Scientist: What surface does this nanobody cover on its target, a DUF1798 domain-containing protein from Bacillaceae?

The target sequence is: MEKQLKVLTEKLLDYNKQLLYISQQAQEQQKEPDFFKEVKPFADQVKQVVDEWKQLALLWVKKVRPKHIYEIQIETAGENIEKICVEAFYPSVPHRRIKQFCRSIEYTLLLIEERLEESVQQ

The starting nanobody is: QLQLVESGGGLVQAGGSLRLSCTASGSALAMGWFRQGPGKEREFVASILWIGGITYYADSVKGRFTISRDNAKNTLYLQMNSLKSEDTAVYYCAAGNRVGLTPENAHWGKGTRVTVSS

Backbone model:
């Protein structure tokens, strides 16, 4: 459970970084994406990871009761990742909006990593 | 500026395997492979996003080819299995700052020739 949760959390941190880059390039290039060739395949692959991560993270929170991590933060991070997976591709979506979501998501993911490291030390 | 150096091409019998490599001098959002067969237009084969590792494949190569990367070596790989005569082409490494690479938005290597004999 915790080992797989760590793996998935690191994958989402990587996706979070990728989304910032995608949004930056959308702003620089000012070109509409091809939804079926670019957006949907990306979003579908991310959604598969988010769904598994959310299931494991919610079970972990319930069982372990990690300090300062609650179910609402898990639900919110998952919803936000899925939302910006599509939005980041579009030039009409400001880069600052994507950055704000990515910072919030990163905070939650890094906190989970920190709590997982603490439990391994025990 | 961005330099792409391919290797690994050669002559192989049908049903065989080859592994192509491409070393990049810099970073890009996506890297991938295109190929151009005799008398044909350059066509997409596969690509990978440099962060996160999300992959894309042309239908004609799904299940036979695998794209991968080694970020420490800044190197892209294409493992080609179950090769067919129609896979004969010059394979080009490509890189760009879009998720969907096209001939118009990509930087190109010089290519490496793959010949599949019956």
């Amino acid at each position: 459970m915790e080992k797989q949760l760590k793996v998935l959390t690191e994958k989402l941190l990587d996706y979070n970084k990728q989304l910032l880059y995608i949004s930056q390039q959308a702003q620089e290039q000012q070109k509409e994406p091809d939804f079926f060739k670019e957006v949907k395949p990306f979003a579908d692959q991310v959604k598969q990871v988010v769904d598994e991560w959310k299931q494991l993270a919610l079970l972990w929170v319930k069982k372990v009761r990690p300090k300062h991590i609650y179910e609402i933060q898990i639900e919110t991070a998952g919803e936000n990742i899925e939302k910006i997976c599509v939005e980041a591709f579009y030039p009409s979506v400001p880069h600052r909006r994507i950055k704000q979501f990515c910072r919030s998501i990163e905070y939650t993911l890094l906190l989970i990593e920190e709590r997982l490291e603490e439990s391994v030390q025990q | 500026q961005l330099q792409l150096v391919e290797s690994g091409g050669g002559l192989v019998q049908a049903g065989g395997s080859l592994r192509l490599s491409c070393t990049a001098s810099g970073s890009a959002l996506a890297m991938g492979w295109f190929r151009q067969g005799p008398g044909k237009e350059r066509e997409f084969v596969a690509s990978i996003l440099w962060i996160g590792g999300i992959t894309y494949y042309a239908d004609s190569v799904k299940g036979r080819f695998t794209i991968s990367r080694d970020n420490a070596k800044n190197t892209l790989y294409l493992q080609m299995n179950s090769l067919k005569s129609e896979d004969t082409a010059v394979y080009y490494c490509a890189a760009g700052n879009r998720v969907g690479l096209t001939p118009e938005n990509a930087h190109w290597g010089k290519g490496t020739r793959v010949t599949v004999s019956s």

Colleague: It covers a mostly helical face, where target residues Y15, Y21, I22 and F42 lie among polar ones such as Q18, Q29, E38 and Q45. Numbering runs sequentially along each chain, with no antibody scheme. All structures and binding outcomes here are computed, not measured. Each round mutates the template, meaning the best binder so far.

Scientist: What happens with I51→G and I54→L?

Colleague: Binder I51 rests against target D14, K17 and Q18, with a backbone hydrogen bond to Q18, while I54 contacts target Y15, F42 and Q45. The pair ranks lower and is dropped. No reliable pose emerges. Lost nonpolar contact may be responsible, but the two effects cannot be separated.

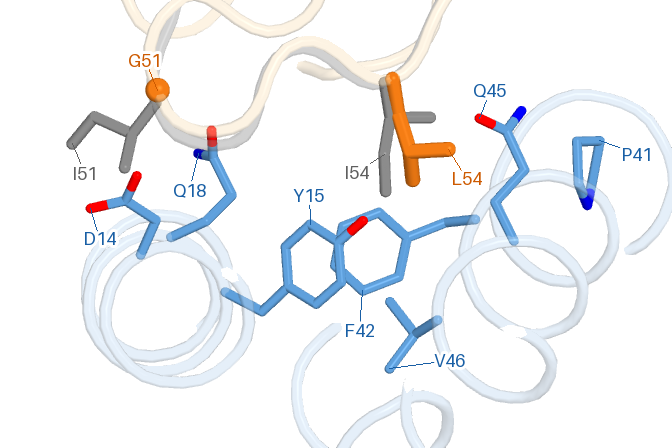
I51→G and I54→L overlaid on the template's pose near target D14, Y15, Q18, F42 and Q45, with old side chains gray, new ones orange and target residues blue. The close-ups each come from a single predicted structure, whose polar contacts are dashed; some don't hold up in repeat predictions, and the text doesn't count them.

Scientist: And A28→L, where the alanine only grazes target Y21?

Colleague: It is predicted to bind better and becomes the template. The leucine has no lasting target contact, although binder Y56 gains a hydrogen bond to the backbone of target E38. The benefit may be indirect, perhaps through loop shape.

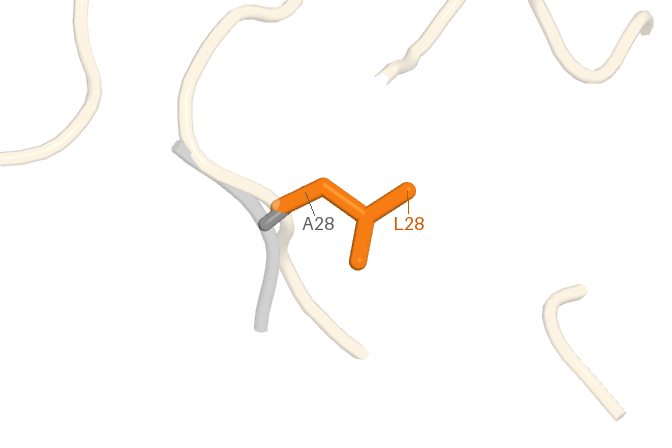
A28→L, with no target residue near enough to draw.

Scientist: How about I51→F with A106→V?

Colleague: In this template, I51 touches target D14 and Q18, and A106 has no stable target partner. The variant ranks higher, so both mutations are kept. F51 lies against target K17 and Q18 and retains the backbone bond to Q18. V106 still lacks a steady contact, and binder Y56 loses its new hydrogen bond. The ring may suit the carbon stretches of those long polar side chains, but neither mutation can take the credit alone.

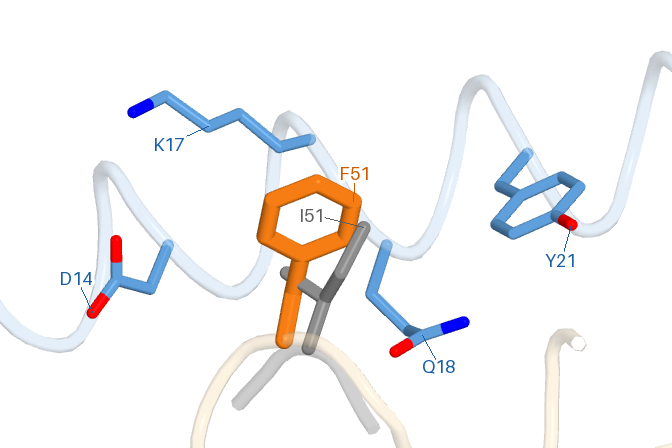
I51→F beside target D14, K17, Q18 and Y21.

Scientist: What does R98→I do?

Colleague: R98 leans on target Q29, hydrogen-bonds to it, and forms a salt bridge with target E38. Replacing it is predicted to diminish binding greatly, so the template stands. The variant cannot be placed confidently, probably because isoleucine supplies neither the charge nor the hydrogen-bonding groups.

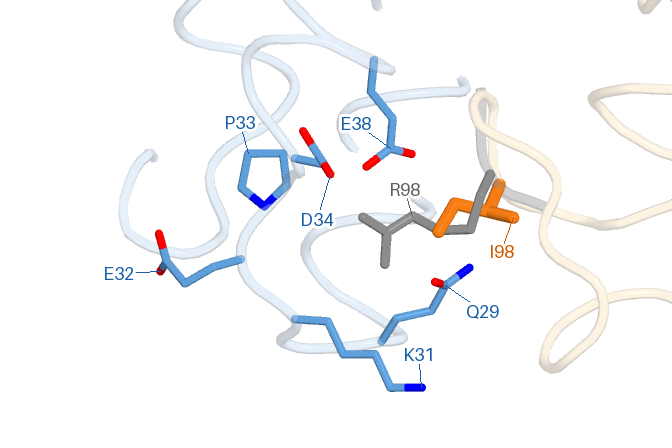
R98→I overlaid on the template's pose near target Q29, K31 and E38.

Scientist: Suppose Y56→I comes with R98→N?

Colleague: Y56 sits against target P41, and R98 links target Q29 and E38. This combination ranks far worse and is set aside, with no dependable pose. Short, neutral asparagine cannot make the salt bridge, a plausible cause, though removing the tyrosine ring could also matter.

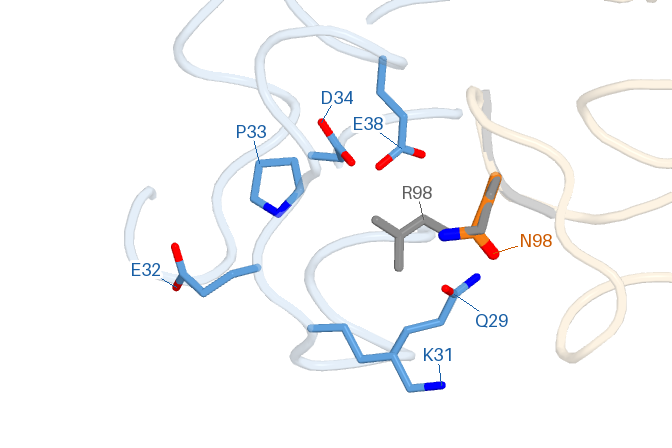
R98→N overlaid on the template's pose near target Q29, K31 and E38.

Scientist: What about Y56→W alone, at that contact with target P41?

Colleague: It is predicted to be very harmful, and tyrosine stays. Tryptophan reaches both target P41 and F42, but binder R98 stops resting against target Q29. The larger ring may shift the binder, buying local contact at a cost elsewhere.

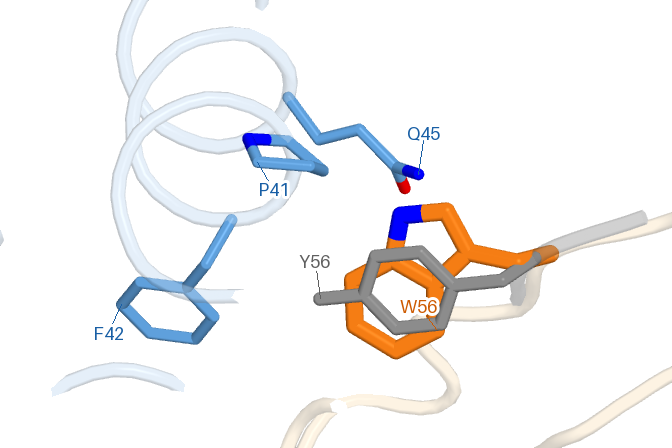
Y56→W beside target P41, F42 and Q45.

Scientist: How does F51→D fare?

Colleague: F51 covers target K17 and Q18 and has the backbone bond to Q18. Aspartate ranks far lower and is not kept. It loses those contacts and touches target D14 instead, while binder Y56 regains its bond to the target E38 backbone. Trading a nonpolar surface for an acid next to another acid is likely unfavorable.

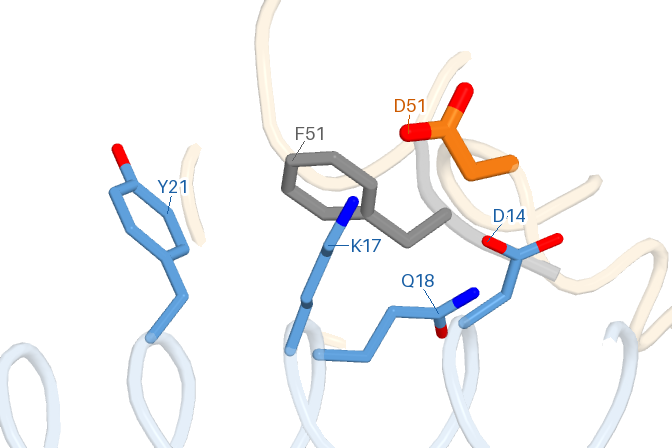
F51→D beside target D14, K17, Q18 and Y21.

Scientist: And a round with S27→V and R98→K?

Colleague: S27 just brushes target Y21, while R98 engages target Q29 and E38. The variant is predicted to bind much worse, leaving the template unchanged. Its pose is uncertain. Lysine keeps the charge, so arginine's reach and branched hydrogen-bonding tip may matter, but the valine could be at fault too.

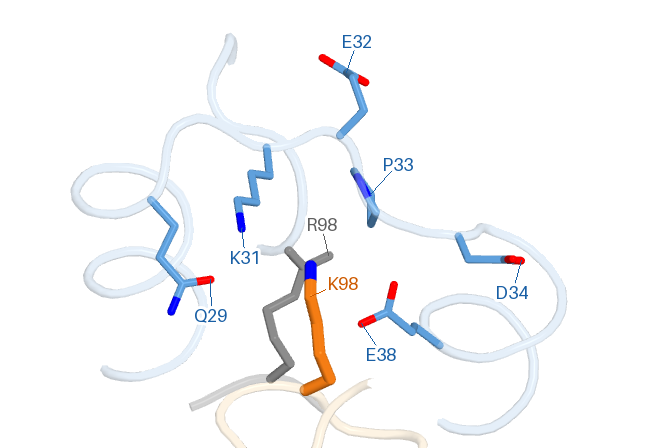
R98→K near target Q29, K31 and E38.

Scientist: What comes of G100→V?

Colleague: G100 makes a backbone hydrogen bond to target E38. Valine ranks far worse, so glycine remains. V100 presses against E38 without that bond. Binder V99 loses contact with target E38, and binder R98 loses its packing against target Q29 and approaches the like-charged target K31. A side chain here seems to disturb the whole loop's fit.

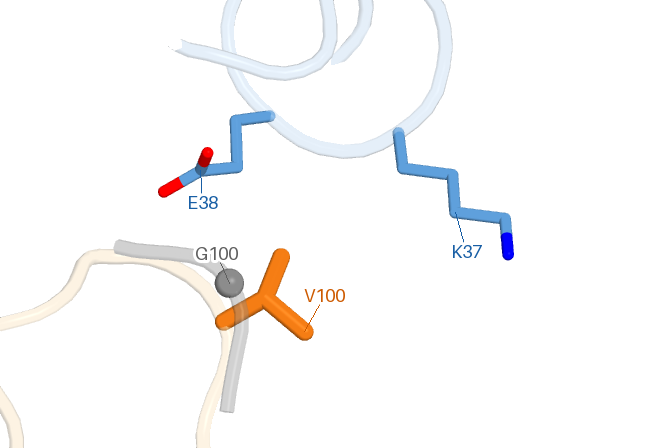
G100→V beside target K37 and E38.

Scientist: What about F51→L together with T55→A?

Colleague: F51 lies on target K17 and Q18, and T55 has a backbone hydrogen bond to target Q45. The pair is predicted to boost binding and is carried forward. L51 contacts target D14 and K17, and the backbone bonds to Q18 and Q45 both persist. Binder L29 gains contact with target Q18, and binder N97 with target Y21. The smaller side chains may let the binder settle more closely, though neither mutation is tested alone.

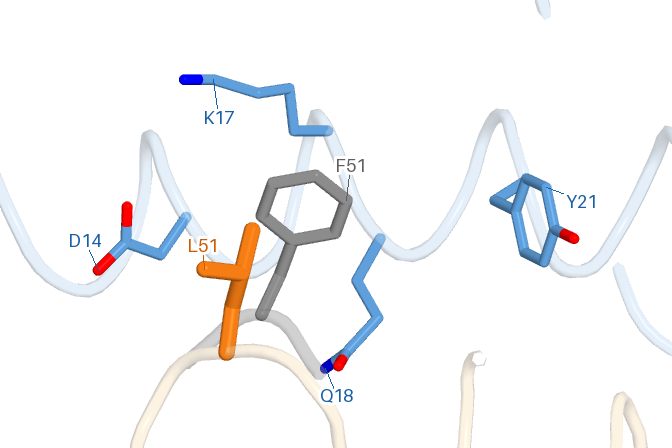
F51→L beside target D14, K17, Q18 and Y21.

Scientist: And L28→A, where the leucine has no consistent target contact?

Colleague: That ranks far lower, so leucine is retained. Alanine has no steady contact either, but binder L29 loses its contact with target Q18, binder W50 its backbone bond to Q18, and binder L51 its contact with target D14. Direct contacts at position 28 don't explain this. Both rounds at this position suggest that leucine supports the residues that do touch the target.

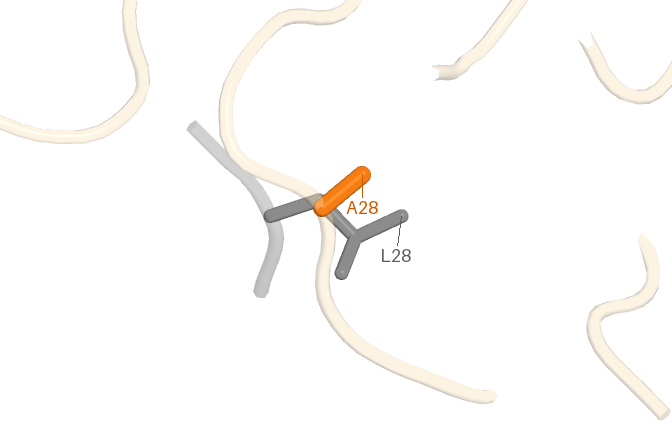
L28→A, with no target residue near enough to draw.

Scientist: How do L49→T and G52→I turn out?

Colleague: L49 nestles against target Q18 and F42, and G52 skims target K11, D14 and Y15. Together the mutations are predicted to be very harmful and are discarded. No trustworthy pose results. Threonine may give up useful nonpolar contact, isoleucine may crowd a close approach, or both.

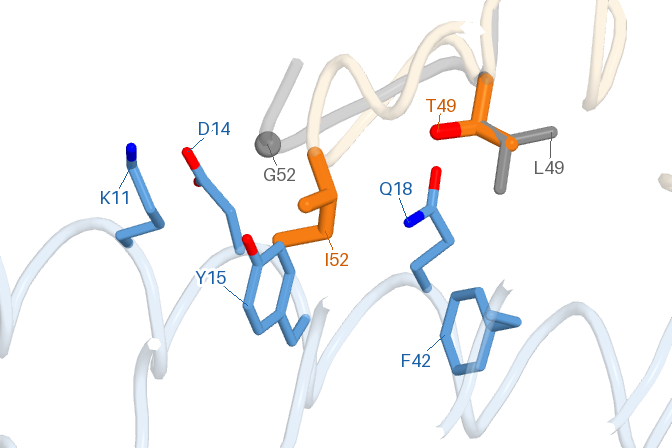
L49→T and G52→I overlaid on the template's pose near target K11, D14, Y15, Q18 and F42.

Scientist: What does L51→D do in this template?

Colleague: L51 touches target D14 and K17, with the backbone bond to Q18. Aspartate is predicted to bind much worse, and leucine stays. There is no convincing pose, but the outcome fits the earlier inference that an acid is a poor neighbor for target D14.

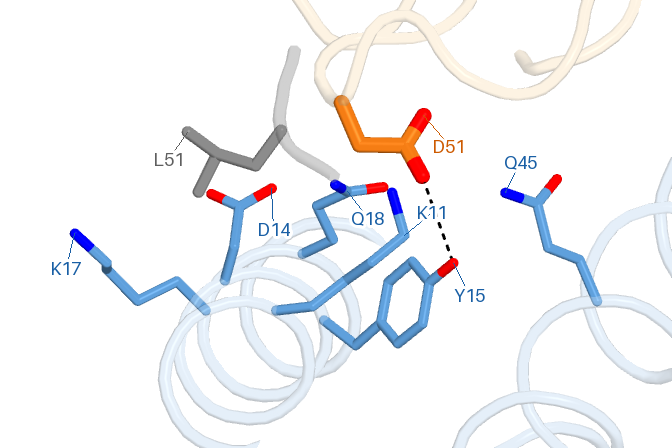
L51→D near target D14, Y15, K17 and Q18.

Scientist: And Y56→F with R98→N?

Colleague: Y56 meets target P41, while R98 has its hydrogen bond to target Q29 and salt bridge to E38. The variant ranks far lower and is dropped, its placement unresolved. Since phenylalanine preserves the ring, losing arginine is the likelier cause, although this round doesn't isolate it.

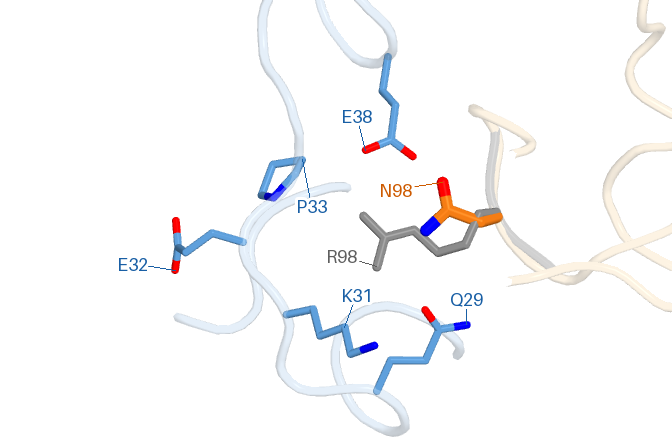
R98→N overlaid on the template's pose near target Q29, P33 and E38.

Scientist: What happens with G100→I, at the backbone bond to target E38?

Colleague: It is predicted to diminish binding sharply, so the template holds. No reliable pose is found. As with valine, there may be too little room for a branched side chain, or the loop may need glycine's backbone freedom.

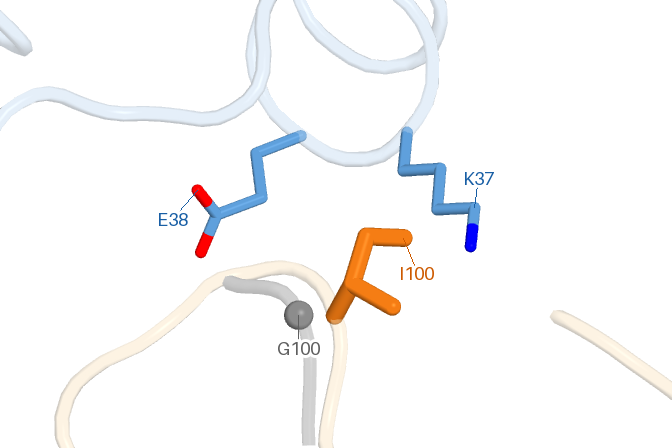
G100→I beside target K37 and E38.

Scientist: How about W50→N with N97→S?

Colleague: W50 rests on target K17 and has a backbone bond to Q18. N97 contacts target Y21 and Q25, hydrogen-bonds to Y21, and has a backbone bond to Q29. The pair ranks worse and is not adopted. N50 hydrogen-bonds to target Q18 and S97 keeps the bond to Q29, but their other contacts disappear, as does that of binder L29 with target Q18. The smaller residues probably cover too little of the helix.

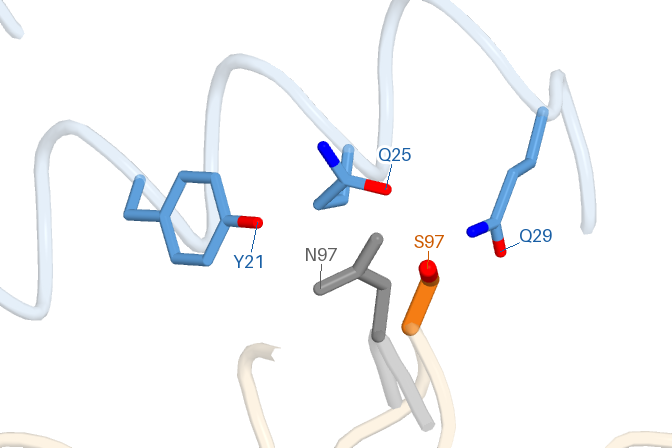
N97→S beside target Y21, Q25 and Q29.

Scientist: And A55→L, where alanine has the backbone bond to target Q45?

Colleague: It is predicted to bind worse, so alanine remains. The bond survives, but binder N97 no longer packs against target Y21. Leucine adds no contact of its own, and its bulk may nudge the binder out of position.

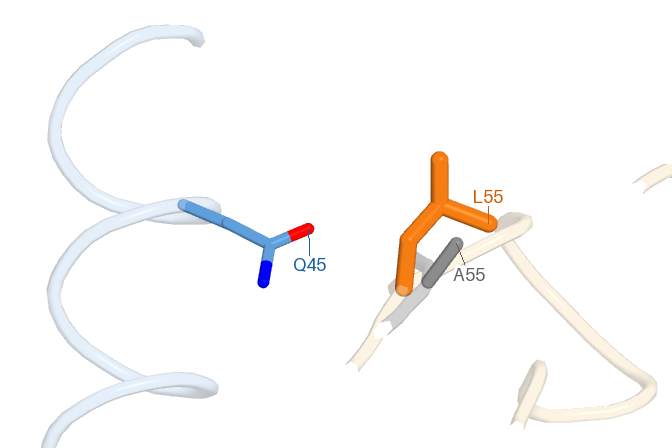
A55→L beside target Q45.

Scientist: Which design ranks best overall?

Colleague: The one carrying A28→L, I51→L, T55→A and A106→V. It ranks far better than the start, with a moderately confident predicted interface.

Its sequence is: QLQLVESGGGLVQAGGSLRLSCTASGSLLAMGWFRQGPGKEREFVASILWLGGIAYYADSVKGRFTISRDNAKNTLYLQMNSLKSEDTAVYYCAAGNRVGLTPENVHWGKGTRVTVSS

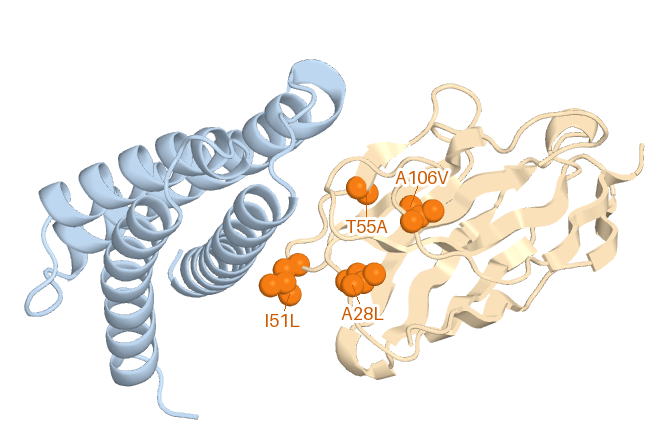
The whole final complex, with the target pale blue, the binder pale orange and side chains that differ from the start as orange spheres.

Scientist: So what does this target want from a binder?

Colleague: The predictions favor nonpolar cover over the helices, edged with polar links. Binder L29 covers target Q18, Y21 and I22, binder L49 and I54 share target F42, and binder V99 meets target I22, E38 and F89. Position 51 favors a sizeable nonpolar residue, such as leucine, beside target D14 and K17. Binder W50 and N97 combine packing with hydrogen bonds. Around target Q29 and E38, the preference is for arginine at binder position 98 and glycine at 100. Leucine is favored at 28 despite lacking a steady contact, a small residue at 55, and tyrosine over tryptophan at 56.

The predictions argue against aspartate at 51, branched side chains at 100 and extra bulk at 55 or 56, and every variant that replaces R98 ranks far lower.